# Designing a minibinder against a bacterial NucS domain protein

The target is a bacterial endonuclease NucS domain-containing protein.

Target sequence: MSEIKLFEVGTVVKERTSSTVVLEKQLQTMIEQNMETFFGVRFLKSEYMITSGRMDSIGIDENNSPVIFEYKRSSSENVINQGLFYLDWLLDHKADFKLLVIEKFGMEVANQIDWSVPCVICIANDFTRYDVHAVNQMQRNIKLVKYRK

Starting minibinder: NNGTFELDAANKRATVTVEADGEEFTAKLAYAMTDDKVAAALFTVYPTDDPGNPREYLVFLEGLESIEDVGEDLYDNRDEFIDYAREFAEEMLQ

This is the structural model for those sequences.
Amino acid sequence: MSEIKLFEVGTVVKERTSSTVVLEKQLQTMIEQNMETFFGVRFLKSEYMITSGRMDSIGIDENNSPVIFEYKRSSSENVINQGLFYLDWLLDHKADFKLLVIEKFGMEVANQIDWSVPCVICIANDFTRYDVHAVNQMQRNIKLVKYRK
Amino acid sequence: NNGTFELDAANKRATVTVEADGEEFTAKLAYAMTDDKVAAALFTVYPTDDPGNPREYLVFLEGLESIEDVGEDLYDNRDEFIDYAREFAEEMLQ
Repeated sequence: MSEIKLFEVGTVVKERTSSTVVLEKQLQTMIEQNMETFFGVRFLKSEYMITSGRMDSIGIDENNSPVIFEYKRSSSENVINQGLFYLDWLLDHKADFKLLVIEKFGMEVANQIDWSVPCVICIANDFTRYDVHAVNQMQRNIKLVKYRK
Repeated sequence: NNGTFELDAANKRATVTVEADGEEFTAKLAYAMTDDKVAAALFTVYPTDDPGNPREYLVFLEGLESIEDVGEDLYDNRDEFIDYAREFAEEMLQ
């Protein structure tokens, strides 16, 4: 549910930001419904709760490797760090992830999970060039996707 | 400016070429629908002669109505996608 469009997107913001707040919720829903089309990722779970937080979206790619999605935050650095934290958690809790895959795609797919190249996809309206540089120096599979209205 | 648009509606894909600062760029598009409208497109943009380091841009599309055939509506509005691709190519040159 989006209470955000109740707040003013239709009355104050007109041209450049009319969908900013509403888009955050719609962004996640639209990505989750079209993950395969956009990224080659099959959807597993929305808002996956763990003891230390909540992963925004998770799925598996064409090689059955885990993919974690993190959407718009006030700081793109926080989004990247959150994604990395959740990725490490998932790698420490492989049985939990395997159960999700079993439920959605069956045991045969779950036995084929490739843990060697998990991916974090961070989606934000902007990333600094320091963010881009930091990701390029990391040894992790991180994708930065800049969205526009 | 010069740009091309080639639609593959069956796979919800399109290919755009544009020129920015004398250099040709290719943008591969994947698009998604919500409630009979094209709601968003993911642009994967790279210099045509150097495809190894693409950048990805997700665009929310307002006002693009699907009246009969989504593919025809996309093609009829191709200038908007060409304009986005050029904007992204120009950003990559910065």

Every structure and binding outcome described here is a computational prediction, not a measurement.

## Design 1

The combination p.Ala40Gly + p.Phe60Arg + p.Phe88Leu is predicted to be deleterious. On the binder's fifth strand, Phe60 rests against target Leu23, Leu27 and Met30. Arginine gives these up, hydrogen-bonds to target Gln26 and brings a positive charge close to target Lys149. Gly40 only grazes target Met30, while Leu88 still meets target Arg148. Lost hydrophobic packing and charge repulsion may both contribute.

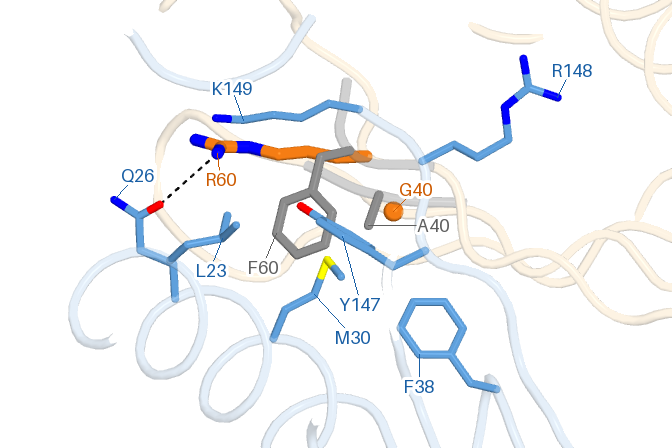
Close-up of p.Phe60Arg and p.Ala40Gly, with old side chains gray, new ones orange, and target residues including Leu23, Gln26, Met30 and Lys149 blue. These views use one predicted model apiece and draw its polar contacts as dashes; the text counts only contacts that most of the models share.

## Design 2

With p.Arg13Glu + p.Ala40Pro + p.Glu56Asp, the design is expected to be a weaker binder. Position 13 loses its hydrogen bond to the backbone of target Thr37. Asp56 keeps the backbone pairing with target Lys146, and Pro40 touches target Met30 and Phe38. Proline lacks a backbone amide hydrogen, however, and may disturb the binder's fourth strand.

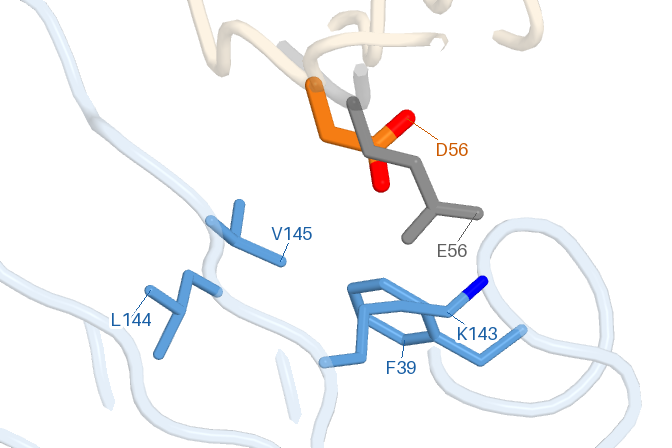
Close-up of p.Glu56Asp with target Phe39, Lys143, Leu144 and Val145.

## Design 3

Together, p.Arg13Gln + p.Ala32Glu + p.Glu56Leu are predicted to be neutral, so the starting design stays the best so far. The binder shifts, and position 13 again loses its bond to target Thr37, which now hydrogen-bonds with binder Glu32. Leu56 lies against target Val145. Either the Arg13 bond matters little or the new contacts make up for it.

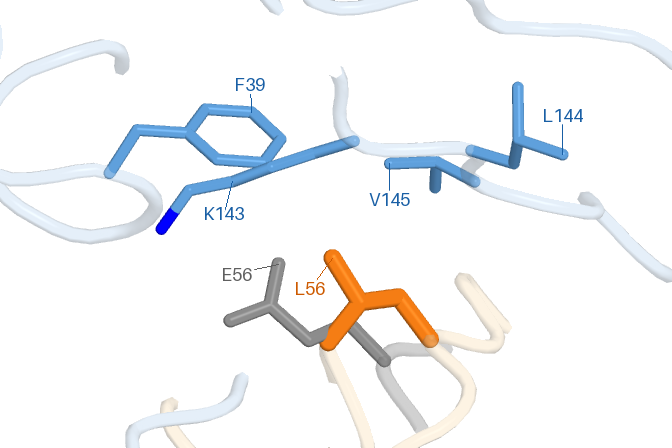
Close-up of p.Glu56Leu with target Phe39, Lys143, Leu144 and Val145.

## Design 4

The pair p.Ala40Pro + p.Ala41Lys is predicted to be deleterious. Both alanines sit on the fourth strand, with Ala40 against target Met30 and Ala41 just brushing target Phe38. The new complex cannot be modelled reliably, so its contacts offer no explanation. Proline at position 40 is shared with design 2, which again suggests a strained strand.

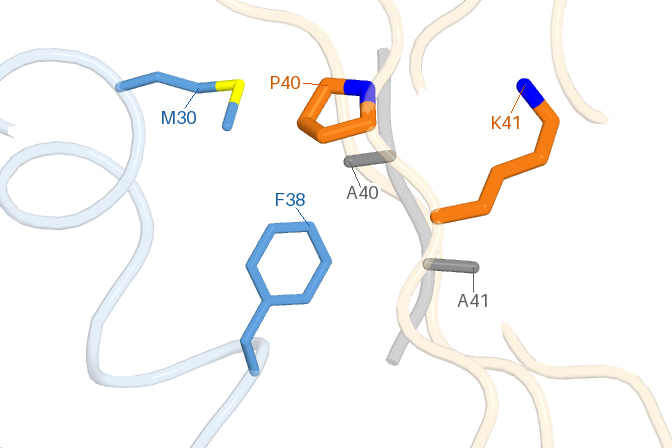
Close-up of p.Ala40Pro and p.Ala41Lys with target Met30 and Phe38.

## Design 5

A much weaker binder is expected from p.Tyr31Arg + p.Glu91Asp. Tyr31, on the third strand, hardly reaches target Thr37 and Phe38, whereas Glu91, on the binder's helix, forms a salt bridge with target Lys146. No dependable binding arrangement emerges. The shorter aspartate may fail to reach the lysine, or the tyrosine may support the binder's own fold.

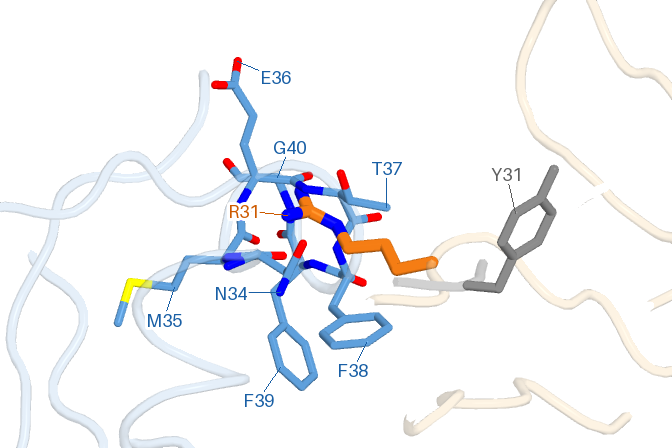
The p.Tyr31Arg variant laid onto the earlier design's pose, with target Asn34, Thr37 and Phe38.

## Design 6

The changes p.Leu58His + p.Glu91Ser are predicted to be strongly deleterious. Leu58 fits against target Ile31, Phe38 and Tyr147, and its backbone pairs with target Lys146 and Arg148. The binder's placement is now uncertain. Polar histidine plausibly suits this hydrophobic site poorly, and uncharged serine cannot replace the salt bridge at position 91.

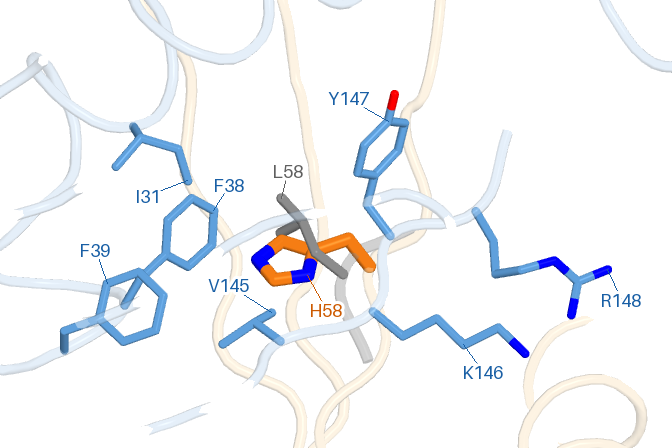
The p.Leu58His variant laid onto the earlier design's pose, with target Ile31, Phe38 and Tyr147.

## Design 7

Combining p.Tyr84Arg + p.Phe88Leu is expected to give a far weaker binder. Both positions lie on the binder's helix, where Phe88 leans on target Arg148 and Tyr84 has no persistent target contact. The prediction settles on no clear complex. Removing both rings may loosen the helix, and the added positive charge could be unwelcome near the target's basic strand.

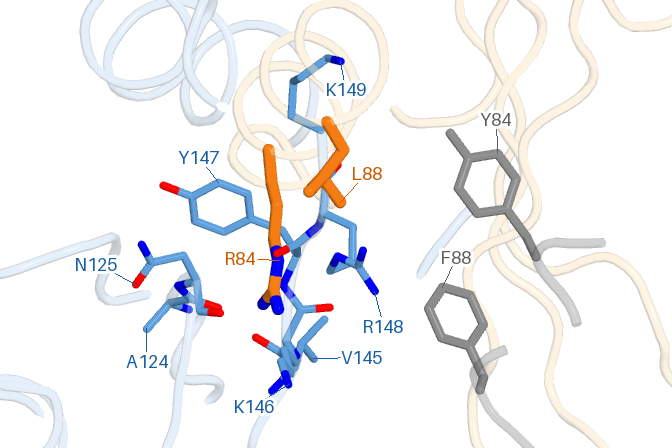
The variant with p.Tyr84Arg and p.Phe88Leu laid onto the earlier design's pose, with target Lys146, Arg148 and Lys149.

## Design 8

The set p.Leu42Phe + p.Val59Trp + p.Phe60Gln is predicted to be deleterious. Phe42 keeps the leucine's contacts with target Phe38 and Phe39, and Trp59 reaches target Val9. Gln60 trades packing on target Leu23, Leu27 and Met30 for hydrogen bonds to target Gln26 and Tyr147. The binder moves, gaining contacts around target Met30 and Gln33 but losing its Arg13 bond. As in design 1, polar bonds may be a poor substitute for the ring at position 60.

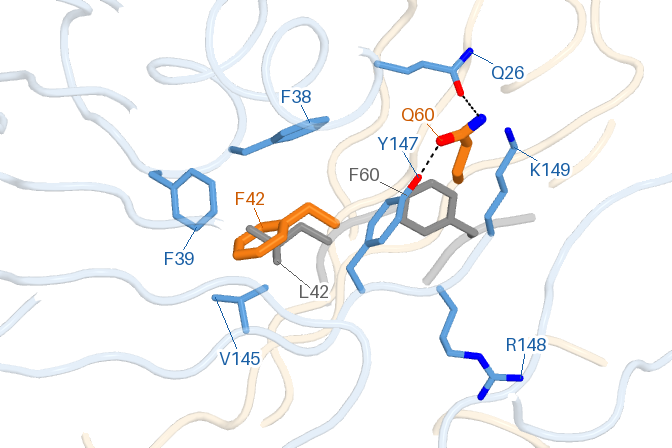
Close-up of p.Phe60Gln and p.Leu42Phe, with the old binder laid onto the new pose, near target Gln26, Phe38, Phe39 and Tyr147.

## Design 9

Weaker binding is predicted for p.Arg13Asn + p.Glu56Asp + p.Phe88Tyr. The original residues contact target Thr37, Lys146 and Arg148, respectively, but the new model is too uncertain to show what survives. Aspartate generally favors strands less than glutamate does, and tyrosine adds a hydroxyl that needs a partner. Neither can be singled out as the cause.

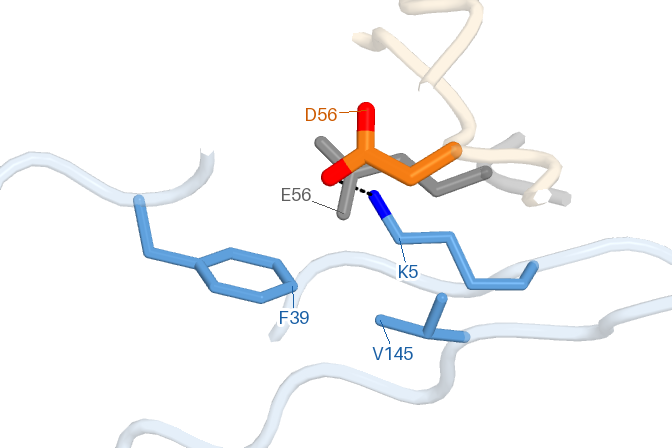
Close-up of p.Glu56Asp with target Lys5, Phe39 and Val145.

## Design 10

The pair p.Tyr57Trp + p.Phe88Asp is predicted to be highly deleterious. Tyr57, on the fifth strand, lies along target Lys146, much as Phe88 does along target Arg148. No trustworthy complex results. Aspartate might seem a natural partner for arginine, but it removes a broad nonpolar surface and is a poor helix former. The bulkier tryptophan could also crowd its neighbors.

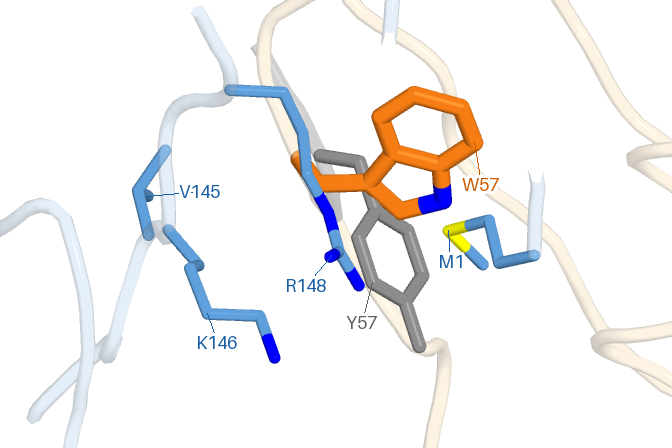
Close-up of p.Tyr57Trp with target Val145, Lys146 and Arg148.

## Design 11

With p.Leu58Tyr + p.Glu62Met, the design is expected to be a much weaker binder. Glu62, in a loop, originally touches target Lys149, and methionine removes the complementary charge. Tyrosine may be too large or too polar for the leucine's place among target Ile31, Phe38 and Tyr147. The new arrangement is unresolved, so both explanations are tentative.

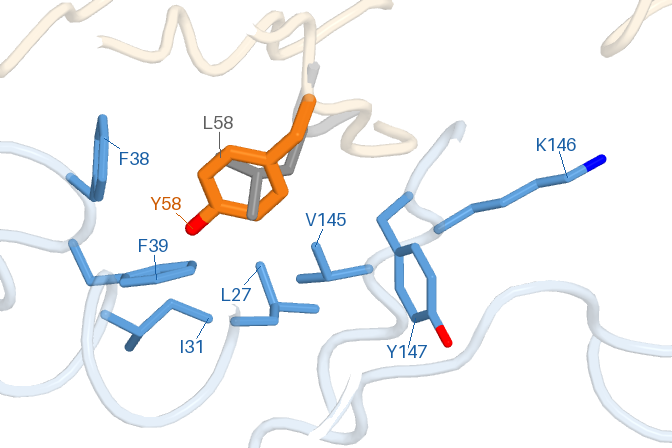
Close-up of p.Leu58Tyr with target Ile31, Phe38 and Tyr147.

## Design 12

The changes p.Thr34Asp + p.Glu56Tyr are predicted to be strongly beneficial, and both are carried forward in the best design so far. Glu56 engages the target only through backbone pairing with Lys146. As the binder shifts, Tyr56 keeps that pairing and spreads across target Lys143, Leu144 and Val145. Asp34 has no lasting contact, where threonine grazed target Met30. The ring is the likelier contributor, since tyrosine suits strands and covers more surface, but its effect is not isolated.

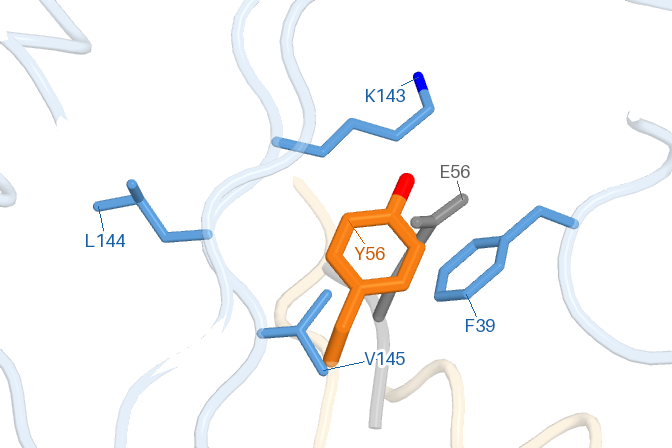
Close-up of p.Glu56Tyr with target Phe39, Lys143, Leu144 and Val145.

## Design 13

Against design 12, p.Tyr31Gln + p.Phe60Tyr + p.Glu80Leu is predicted to be strongly deleterious. Phe60 at this stage nestles against target Leu27, Met30 and Tyr147, while Tyr31 is marginal to the interface and Glu80, on the helix, makes no steady contact. The new complex is poorly defined. Burying a hydroxyl at position 60 could be costly, though losing Tyr31 also accompanies the large predicted drop in design 5.

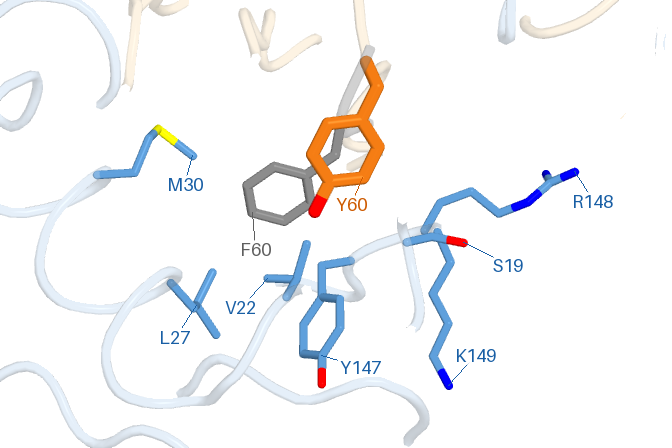
The p.Phe60Tyr variant laid onto the earlier design's pose, with target Leu27, Met30 and Tyr147.

## Design 14

A far weaker binder than design 12 is expected from p.Leu61Met + p.Glu91Tyr. Position 61 stays clear of the target. Tyr91 gives up the salt bridge to target Lys146, hydrogen-bonds to target Asp126 and the Phe127 backbone, and touches target Val132. The binder shifts, so that its Tyr31 meets target Thr37 and Phe38 while its Arg13 and Ala30 lose their contacts there. The new interactions apparently do not repay the lost ones.

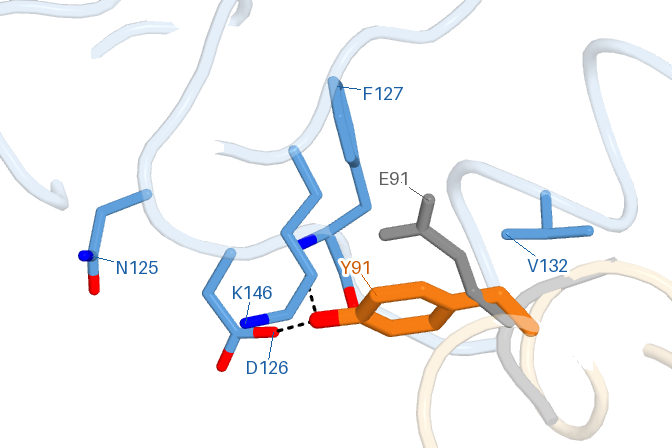
Close-up of p.Glu91Tyr, with the old binder laid onto the new pose, near target Asp126, Phe127, Val132 and Lys146.

## Design 15

The pair p.Tyr56Asp + p.Glu80Lys is predicted to be deleterious relative to design 12. In a shifted complex, Asp56 forms a salt bridge with target Lys143 and keeps its contacts with target Val145 and Lys146, but no longer covers target Leu144. Position 80 remains off the interface. This suggests that broad packing is worth more here than a charge pair, although the charge reversal at position 80 could act indirectly.

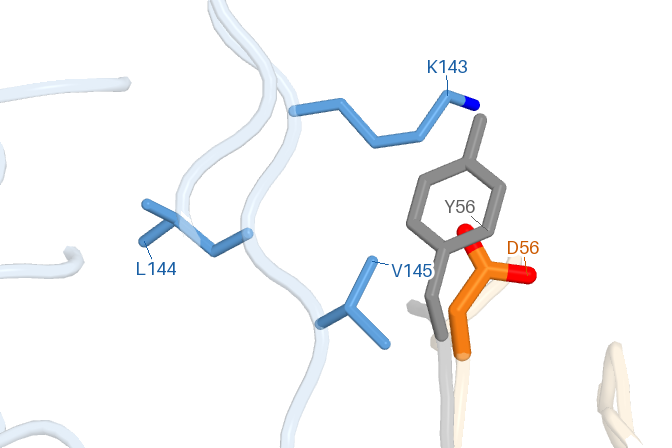
Close-up of p.Tyr56Asp with target Lys143, Leu144 and Val145.

## Design 16

Added to design 12, p.Met33Lys + p.Asp35Ser + p.Val38Asp is predicted to be strongly beneficial, and all three changes are kept. None of the old residues, in and around the loop between the third and fourth strands, holds the target steadily. Now the backbone of Lys33 hydrogen-bonds to target Asn34, Ser35 bonds to target Gln33 through backbone and side chain, and Asp38 bonds to target Gln26. The binder repositions, bringing its Asp34 against target Thr29 and Met30 and drawing its Ala30 away from target Phe38. These polar residues appear to suit the exposed amides of the target's helical face, though their individual shares are unknown.

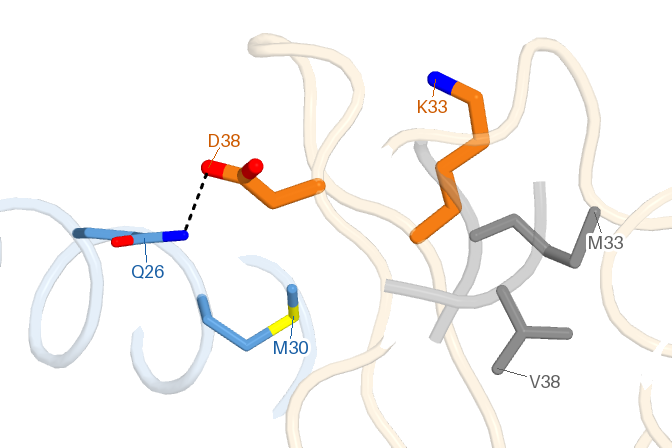
Close-up of p.Val38Asp and p.Met33Lys, with the old binder laid onto the new pose, near target Gln26 and Met30.

## What the target wants from a binder

Design 16 is the best overall. It carries p.Met33Lys + p.Thr34Asp + p.Asp35Ser + p.Val38Asp + p.Glu56Tyr, has a confidently modelled interface, and is expected to be a much stronger binder than the starting design.

Final minibinder: NNGTFELDAANKRATVTVEADGEEFTAKLAYAKDSDKDAAALFTVYPTDDPGNPRYYLVFLEGLESIEDVGEDLYDNRDEFIDYAREFAEEMLQ

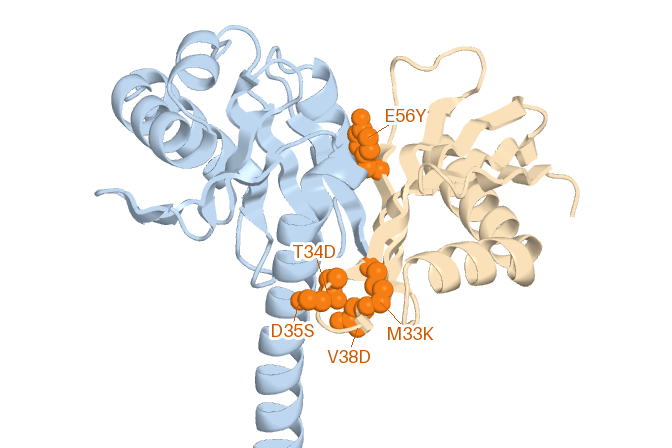
The whole final complex, with the target pale blue, the binder pale orange, and side chains that differ from the start as orange spheres.

The predictions favor a binder strand that pairs, through positions 56, 58 and 60, with the backbone of target Lys146 and Arg148. Its preferred side chains are a broad aromatic at 56, covering target Lys143 to Val145, leucine at 58, against target Phe38 and Tyr147, and phenylalanine at 60, against target Leu27 and Met30. The best design also keeps small alanines at 30, 32 and 40 and leucine at 42 facing the target's helical surface.

Around this core, the models favor polar partners for target Gln26, Gln33 and Asn34, supplied by binder Asp38, Ser35 and the backbone of Lys33. Target Lys146 and Arg148 are met by both rings and acids: binder Tyr57, Tyr84 and Phe88 lie along them, while binder Glu91 and Glu87 form salt bridges.

The predictions disfavor designs with polar replacements at binder positions 58 or 60, proline at 40, aspartate at 56, or the loss of Tyr31, Phe88 or Glu91. Every design combines several changes, so these preferences are inferred from recurring patterns.